Client: The target is a ubiquitin-like domain-containing protein from Microbotryomycetes.

Target sequence: MQIKIKTLTGKEVSPLSALGLLSDDAAASSSTLPHSLIEMDVEPSHTTQKIKEQLEEKEGIPPAQQRLIYLGKNMPEDKTVTELKVEAGSTIHLVLSLRGGRSC

Starting antibody Fv: VH: EVQLVESGGGLVQPGGSLRLSCAASGFTFSSYAMSWVRQAPGKGLEWVANIFAVEGATYYLDSLKGRFTISRDNAKNSLYLQMNSLRAEDTAVYYCARGLGPYKQELDPWGQGTLVTVSS VL: DIQMTQSPSSLSASVGDRVTITCRASQGIRKYLAWYQQKPGKAPKLLLYAASTLQSGVPSRFSGSGSGTDFTLTISSLQPEDFATYYCQQYYLLLLTFGQGTKVEIK

Structure prediction before any mutation:
Amino acid sequence: MQIKIKTLTGKEVSPLSALGLLSDDAAASSSTLPHSLIEMDVEPSHTTQKIKEQLEEKEGIPPAQQRLIYLGKNMPEDKTVTELKVEAGSTIHLVLSLRGGRSC
Amino acid sequence: EVQLVESGGGLVQPGGSLRLSCAASGFTFSSYAMSWVRQAPGKGLEWVANIFAVEGATYYLDSLKGRFTISRDNAKNSLYLQMNSLRAEDTAVYYCARGLGPYKQELDPWGQGTLVTVSS
Amino acid sequence: DIQMTQSPSSLSASVGDRVTITCRASQGIRKYLAWYQQKPGKAPKLLLYAASTLQSGVPSRFSGSGSGTDFTLTISSLQPEDFATYYCQQYYLLLLTFGQGTKVEIK
Repeated sequence: MQIKIKTLTGKEVSPLSALGLLSDDAAASSSTLPHSLIEMDVEPSHTTQKIKEQLEEKEGIPPAQQRLIYLGKNMPEDKTVTELKVEAGSTIHLVLSLRGGRSC
Repeated sequence: EVQLVESGGGLVQPGGSLRLSCAASGFTFSSYAMSWVRQAPGKGLEWVANIFAVEGATYYLDSLKGRFTISRDNAKNSLYLQMNSLRAEDTAVYYCARGLGPYKQELDPWGQGTLVTVSS
Repeated sequence: DIQMTQSPSSLSASVGDRVTITCRASQGIRKYLAWYQQKPGKAPKLLLYAASTLQSGVPSRFSGSGSGTDFTLTISSLQPEDFATYYCQQYYLLLLTFGQGTKVEIK
């Protein structure tokens, strides 16, 4: 299935994600976002970690830098596309982190 | 043809402020991540800050907490570093450098640098 | 944070020598390592990235190897223009760090 990866800045993610107010419509209204939208094919059985590895192969972004967010929530690395209820054409948000996306 | 030219360096007293500029030409500026890297006299390279091409996400060396601000103006093909509350240890040549792509942090090319001297 | 330690800090060599410089990361960085050359009074120049990939326009006498924590830059036959300081850089994390440098001097 095809999904879309959209990069977000720390300014956009932190306040809106913390309040649950992040909207795909608000993010999608920008008409001048070159390289902000990355299309990928994934399988329902792929984990979040596998998606990060595909993104690494496609864009050269180390998985350690990647935080993937779906519907305003962090995607756990061991959960699959099916378990996270990711559907064809879904938008997943990418936030790059300074010291890696892993929690303490 | 790809060129990065820094300017705005000079002598400044401790506690002062300075704004560095980097004029870019010969490439599509808006498609590349950009960094500032500094080199104290006789010392090695130290990364200062990075700004990505899309949405301008910014990242800084921890020791520069809130004192330095990286920014870009894609319409002017320009990268900036606002430096506030300057200290003697900020004395260095400051380079702007281009990432190899919108999310890349391998740096090529580099500008020739601009000297910042922080001294009483 | 990831510390990058280069060895040796300096070396003296003659034209034609094989030169080897090492770079060690304080934790695994896979292949996310770049090498730079800097001549006195000049800006750094990218030589290699992804541990072993040669940047366009860089002579084939430069090569890199390694993965994980231990990396090597090799100059197979040193030329007069290769006397410079060499830096490694990790980009496994966004918090970029450089090695302290290795100065290659004429003997």

Consultant: All structures and binding effects here are model predictions, not experimental findings.

Client: Numbering each chain sequentially, what happens with light-chain glutamate in place of Arg30, glycine in place of Tyr91 and glycine in place of Leu94?

Consultant: The modelled interface deteriorates, and no reliable pose emerges. Arg30 had a salt bridge to target Glu56, which glutamate would probably repel. Tyr91's backbone bonded to target Gln65, while Leu94 packed against target Gln65 and Leu96 through Leu98. Any of the replacements could be responsible.

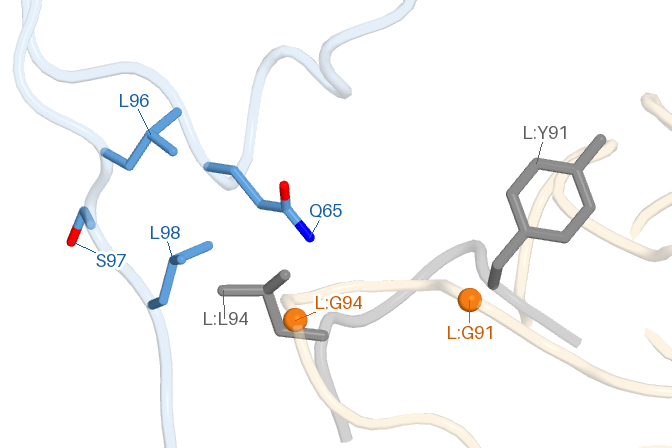
Light-chain glycines in place of Tyr91 and Leu94 near target Gln65 and Leu96 through Leu98, with old side chains gray, new ones orange and target residues blue. The close-ups each come from a single predicted structure, whose polar contacts are dashed; some don't hold up in repeat predictions, and the text doesn't count them.

Client: What about aspartate in place of heavy-chain Pro102?

Consultant: The predicted effect is negative. This CDR-H3 proline rested against target His35, and the variant cannot be placed confidently. Negative charge may suit this spot poorly.

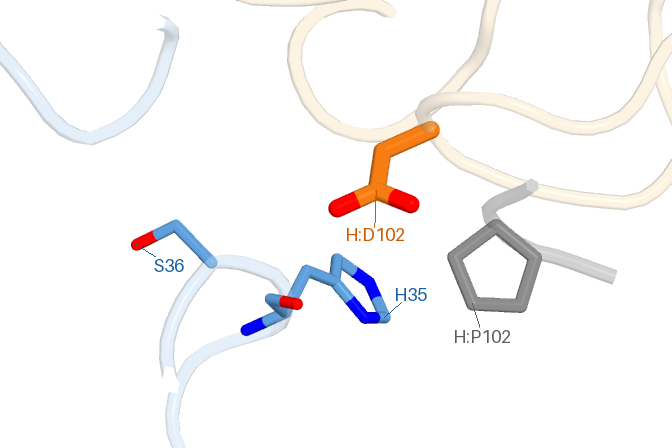
Aspartate in place of heavy-chain Pro102, with target His35 and Ser36.

Client: And lysine in place of light-chain Arg30?

Consultant: It is predicted to be tolerated, and the template, the best design so far, stays. Lysine keeps the charge but only grazes target Glu56 and Pro63, so the salt bridge seems dispensable.

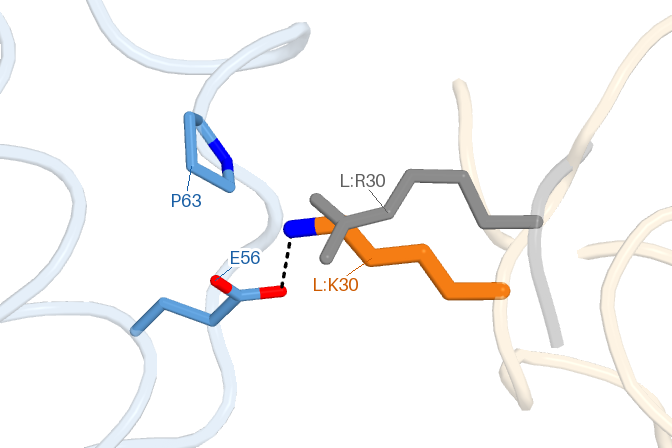
Lysine in place of light-chain Arg30, with target Glu56 and Pro63.

Client: Take serine in place of heavy-chain Tyr103, with light-chain phenylalanine in place of Tyr32 and tryptophan in place of Tyr91.

Consultant: Predicted affinity falls, and the pose becomes uncertain. Tyr103 packed against target Thr7 and Ile61 and bonded to the His35 backbone, a span too long for serine. Phenylalanine lacks the hydroxyl Tyr32 offered target Glu56. These effects cannot be separated from tryptophan's.

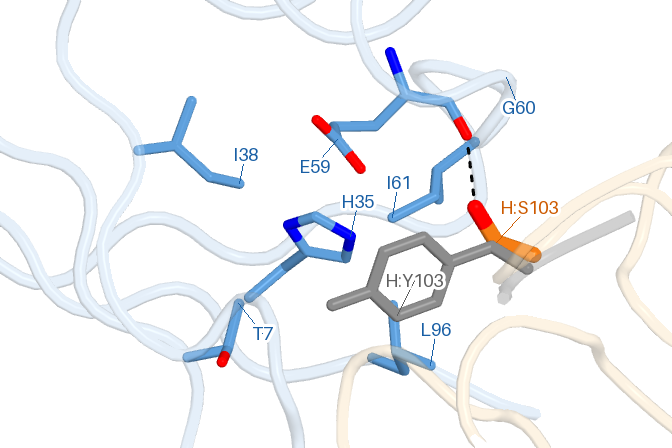
Serine in place of heavy-chain Tyr103, with target residues including Thr7, His35 and Ile61.

Client: How about phenylalanine in place of heavy-chain Tyr59 and leucine in place of light-chain Tyr91?

Consultant: Predicted affinity is about level, so the template stays. Phenylalanine loses a hydrogen bond to the target's Leu96 backbone but still covers Leu96 and Leu98. Leucine keeps the bond to target Gln65, which needs only its backbone.

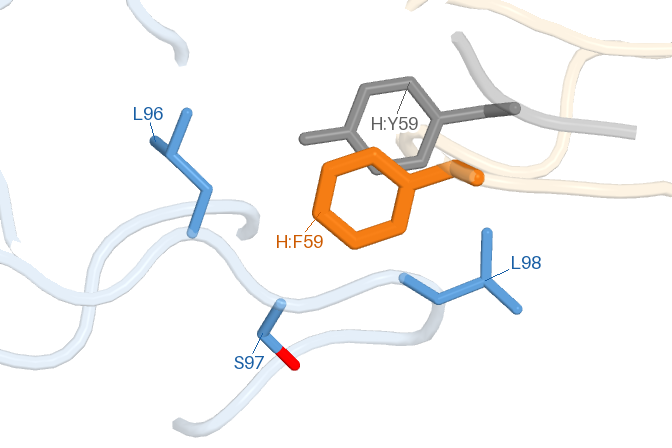
Phenylalanine in place of heavy-chain Tyr59, with target Leu96 through Leu98.

Client: What of serine in place of heavy-chain Glu55, with light-chain histidine in place of Tyr91 and aspartate in place of Leu93?

Consultant: This variant is predicted to bind worse. Glu55 lay against target Thr9, Leu93 against target Arg99, and Tyr91 bonded to target Gln65. Without a dependable pose, the cause remains open.

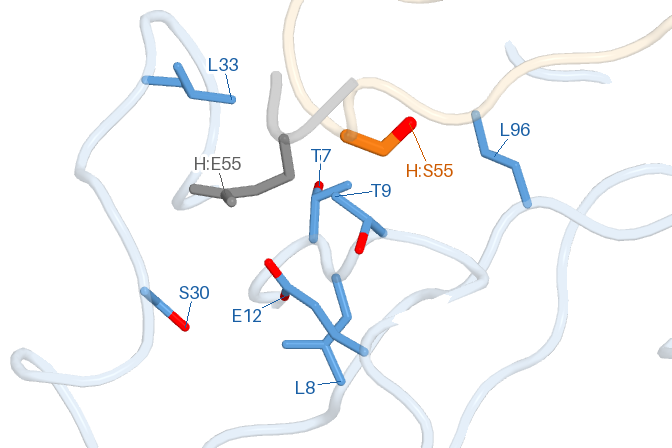
Serine in place of heavy-chain Glu55, with target residues including Thr7, Leu8 and Thr9.

Client: And heavy-chain tyrosine in place of Ala53, with leucine in place of Ala57?

Consultant: The modelled interface improves, making this the template. Ala53 in CDR-H2 had no steady contact, whereas tyrosine packs against target His35 and Ser36 and hydrogen-bonds to Thr7 and the Ser36 backbone. Leucine retains alanine's contact with target Thr9. Tyrosine's reach plausibly helps, though neither replacement is tested alone.

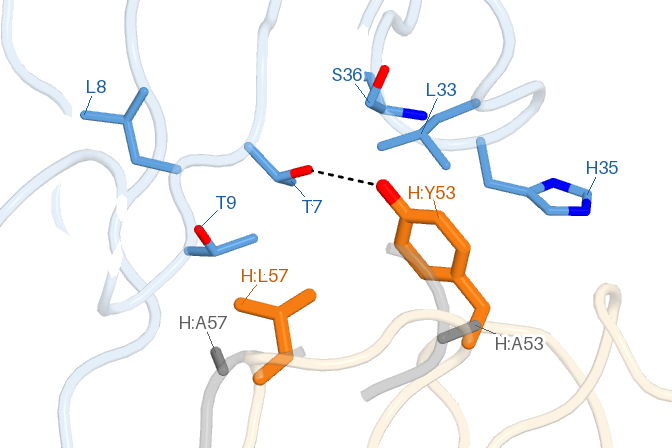
Heavy-chain tyrosine in place of Ala53 and leucine in place of Ala57, with target Thr7, Thr9, His35 and Ser36.

Client: What does phenylalanine in place of light-chain Leu94 do?

Consultant: Predicted affinity falls sharply, with no trustworthy pose. This CDR-L3 leucine nestled against target Gln65 and Leu96 through Leu98, where a rigid ring may not fit.

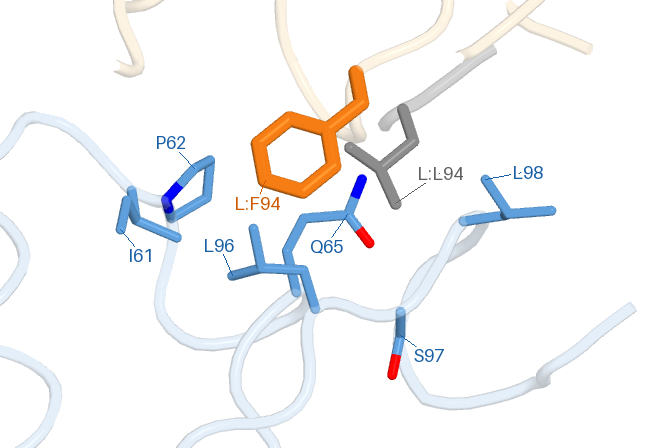
Phenylalanine in place of light-chain Leu94, with target Gln65 and Leu96 through Leu98.

Client: And serine in place of that same Leu94?

Consultant: It is predicted to be damaging, though less so, and the pose is again unresolved. Small, polar serine probably cannot supply leucine's packing, suggesting that both size and hydrophobicity matter.

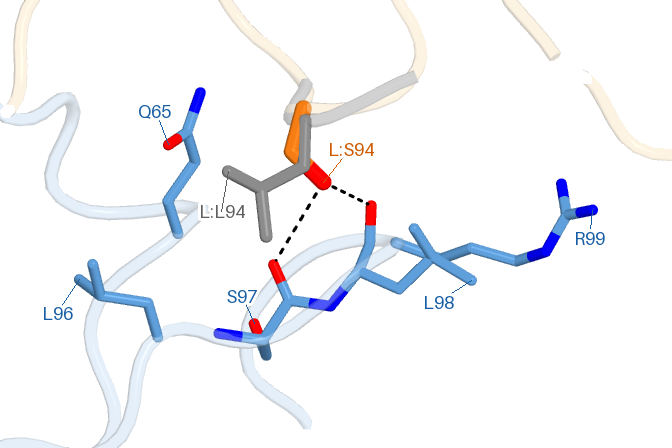
Serine in place of light-chain Leu94, with target Gln65 and Leu96 through Arg99.

Client: Consider tyrosine in place of heavy-chain Ser31 and isoleucine in place of light-chain Tyr32.

Consultant: The predicted effect is strongly negative, leaving no credible pose. Ser31 hydrogen-bonded to target His35, where tyrosine might crowd. Isoleucine cannot reproduce Tyr32's bond to target Glu56 or lay a ring against Pro62. Either could matter.

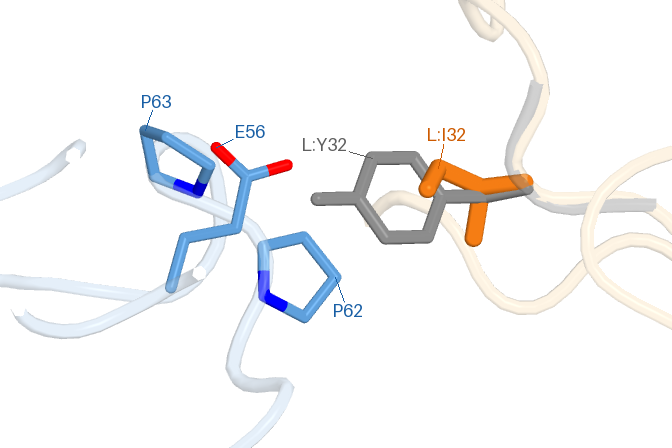
Isoleucine in place of light-chain Tyr32, laid onto the template's pose, with target Glu56, Pro62 and Pro63.

Client: What happens with arginine in place of heavy-chain Pro102?

Consultant: Predicted affinity rises, and this becomes the template. Proline's packing on target His35 gives way to a salt bridge with target Glu59, apparently outweighing hydrogen bonds lost elsewhere. That nearby acid could also explain aspartate's earlier result.

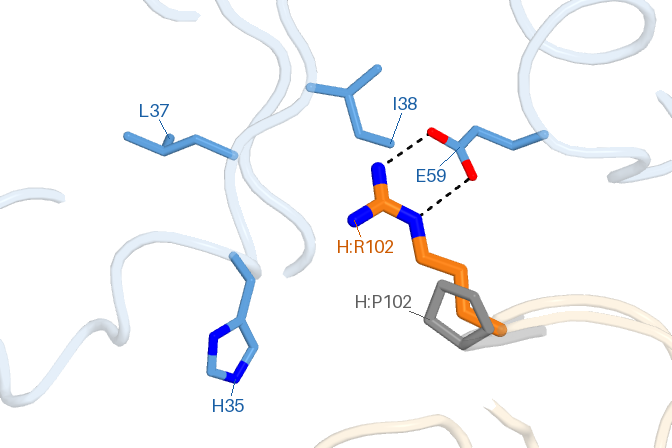
Arginine in place of heavy-chain Pro102, with target His35, Ile38 and Glu59.

Client: And arginine in place of heavy-chain Gln105?

Consultant: The modelled interface deteriorates greatly. Glutamine hydrogen-bonded to target Gln65, while arginine finds no steady partner. That bond also vanished harmlessly in the round with phenylalanine at heavy-chain 59, so its loss hardly explains the drop.

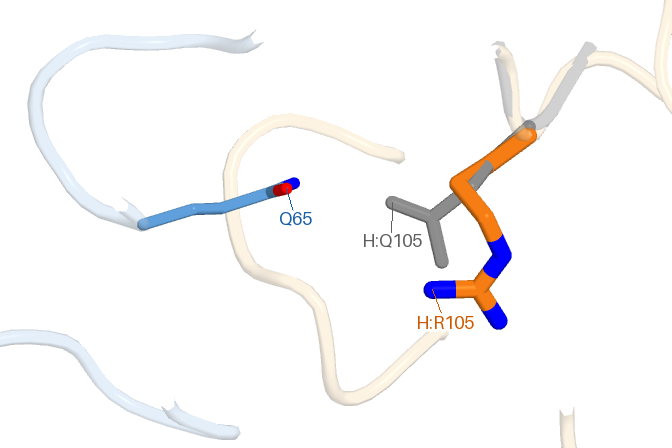
Arginine in place of heavy-chain Gln105, with target Gln65.

Client: What about threonine in place of heavy-chain Tyr59 and phenylalanine in place of light-chain Tyr32?

Consultant: The pair is predicted to bind far worse, and its placement is uncertain. Threonine is probably too short to cover target Leu96 and Leu98 as Tyr59 did, and phenylalanine cannot keep Tyr32's bond to target Glu56. Their separate costs are unknown.

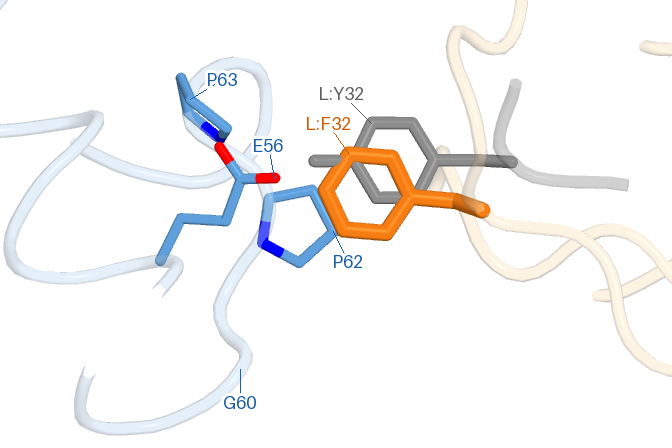
Phenylalanine in place of light-chain Tyr32, with target Glu56 and Pro62.

Client: Take heavy-chain leucine in place of Ala33, methionine in place of Tyr103 and arginine in place of Gln105.

Consultant: Together they are predicted to be advantageous and become the template. The pose shifts. Methionine keeps tyrosine's packing on target Glu59 and Ile61 but relinquishes the bond to Thr7. Arginine trades glutamine's bond to target Gln65 for one to the Gly60 backbone. Leucine, like alanine, makes no steady contact. Since arginine alone was predicted to be damaging, its fit probably depends on the accompanying replacements.

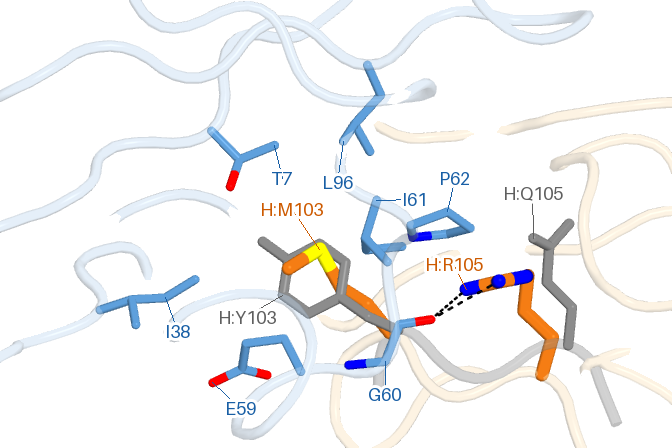
Heavy-chain methionine in place of Tyr103 and arginine in place of Gln105, with target Thr7, Glu59, Gly60 and Ile61.

Client: And arginine in place of heavy-chain Ser30, with light-chain histidine in place of Tyr92 and serine in place of Leu93?

Consultant: The design is predicted to bind better and is carried forward. Arginine reaches target His35, where Ser30 had no steady contact. Histidine keeps tyrosine's packing on target Pro62 and adds a backbone hydrogen bond to Gln65. Serine gives up leucine's contact with target Arg99 and only brushes Gln65. The new contacts may contribute, but none is isolated.

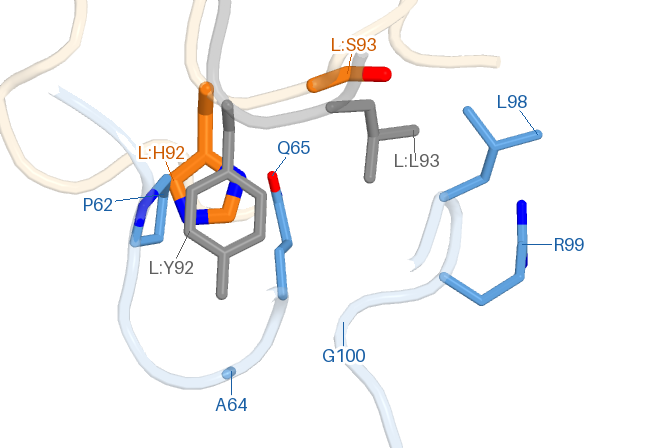
Light-chain histidine in place of Tyr92 and serine in place of Leu93, with target Pro62, Gln65 and Arg99.

Client: Which design is best overall?

Consultant: That last one, which has a confidently modelled interface and is predicted to bind far better than the start: VH: EVQLVESGGGLVQPGGSLRLSCAASGFTFRSYLMSWVRQAPGKGLEWVANIFYVEGLTYYLDSLKGRFTISRDNAKNSLYLQMNSLRAEDTAVYYCARGLGRMKRELDPWGQGTLVTVSS VL: DIQMTQSPSSLSASVGDRVTITCRASQGIRKYLAWYQQKPGKAPKLLLYAASTLQSGVPSRFSGSGSGTDFTLTISSLQPEDFATYYCQQYHSLLLTFGQGTKVEIK

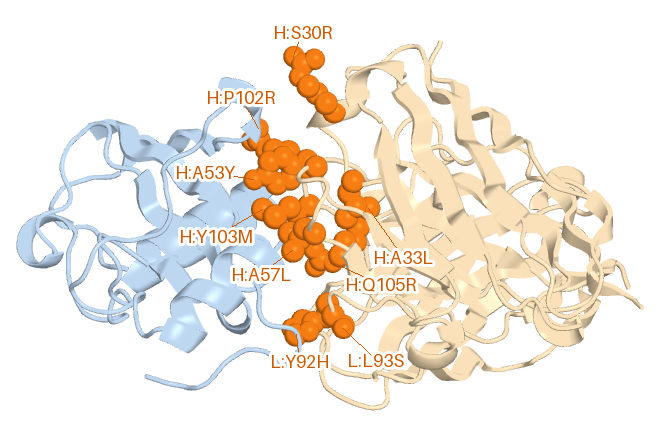
The final complex, with the target pale blue, the binder pale orange and side chains that differ from the start as orange spheres.

Client: What does this target want from a binder?

Consultant: The predictions favor positive charge facing its acidic helix, most clearly heavy-chain Arg102 at target Glu59. Arginine or lysine serves at light-chain 30, near target Glu56. They also favor hydrophobic cover for target Leu96 and Leu98, from aromatic rings at heavy-chain 52 and 59 and leucines at light-chain 94 and 95.

Tyrosines that both pack and hydrogen-bond appear to suit heavy-chain 53, at target Thr7, and light-chain 32, at target Glu56, though neither is isolated. Heavy-chain Leu33, Met103 and Arg105 are favored as a set, as are heavy-chain Arg30 with light-chain His92 and Ser93.

The predictions argue against aspartate at heavy-chain 102, phenylalanine or serine at light-chain 94, and arginine at heavy-chain 105 without its companions.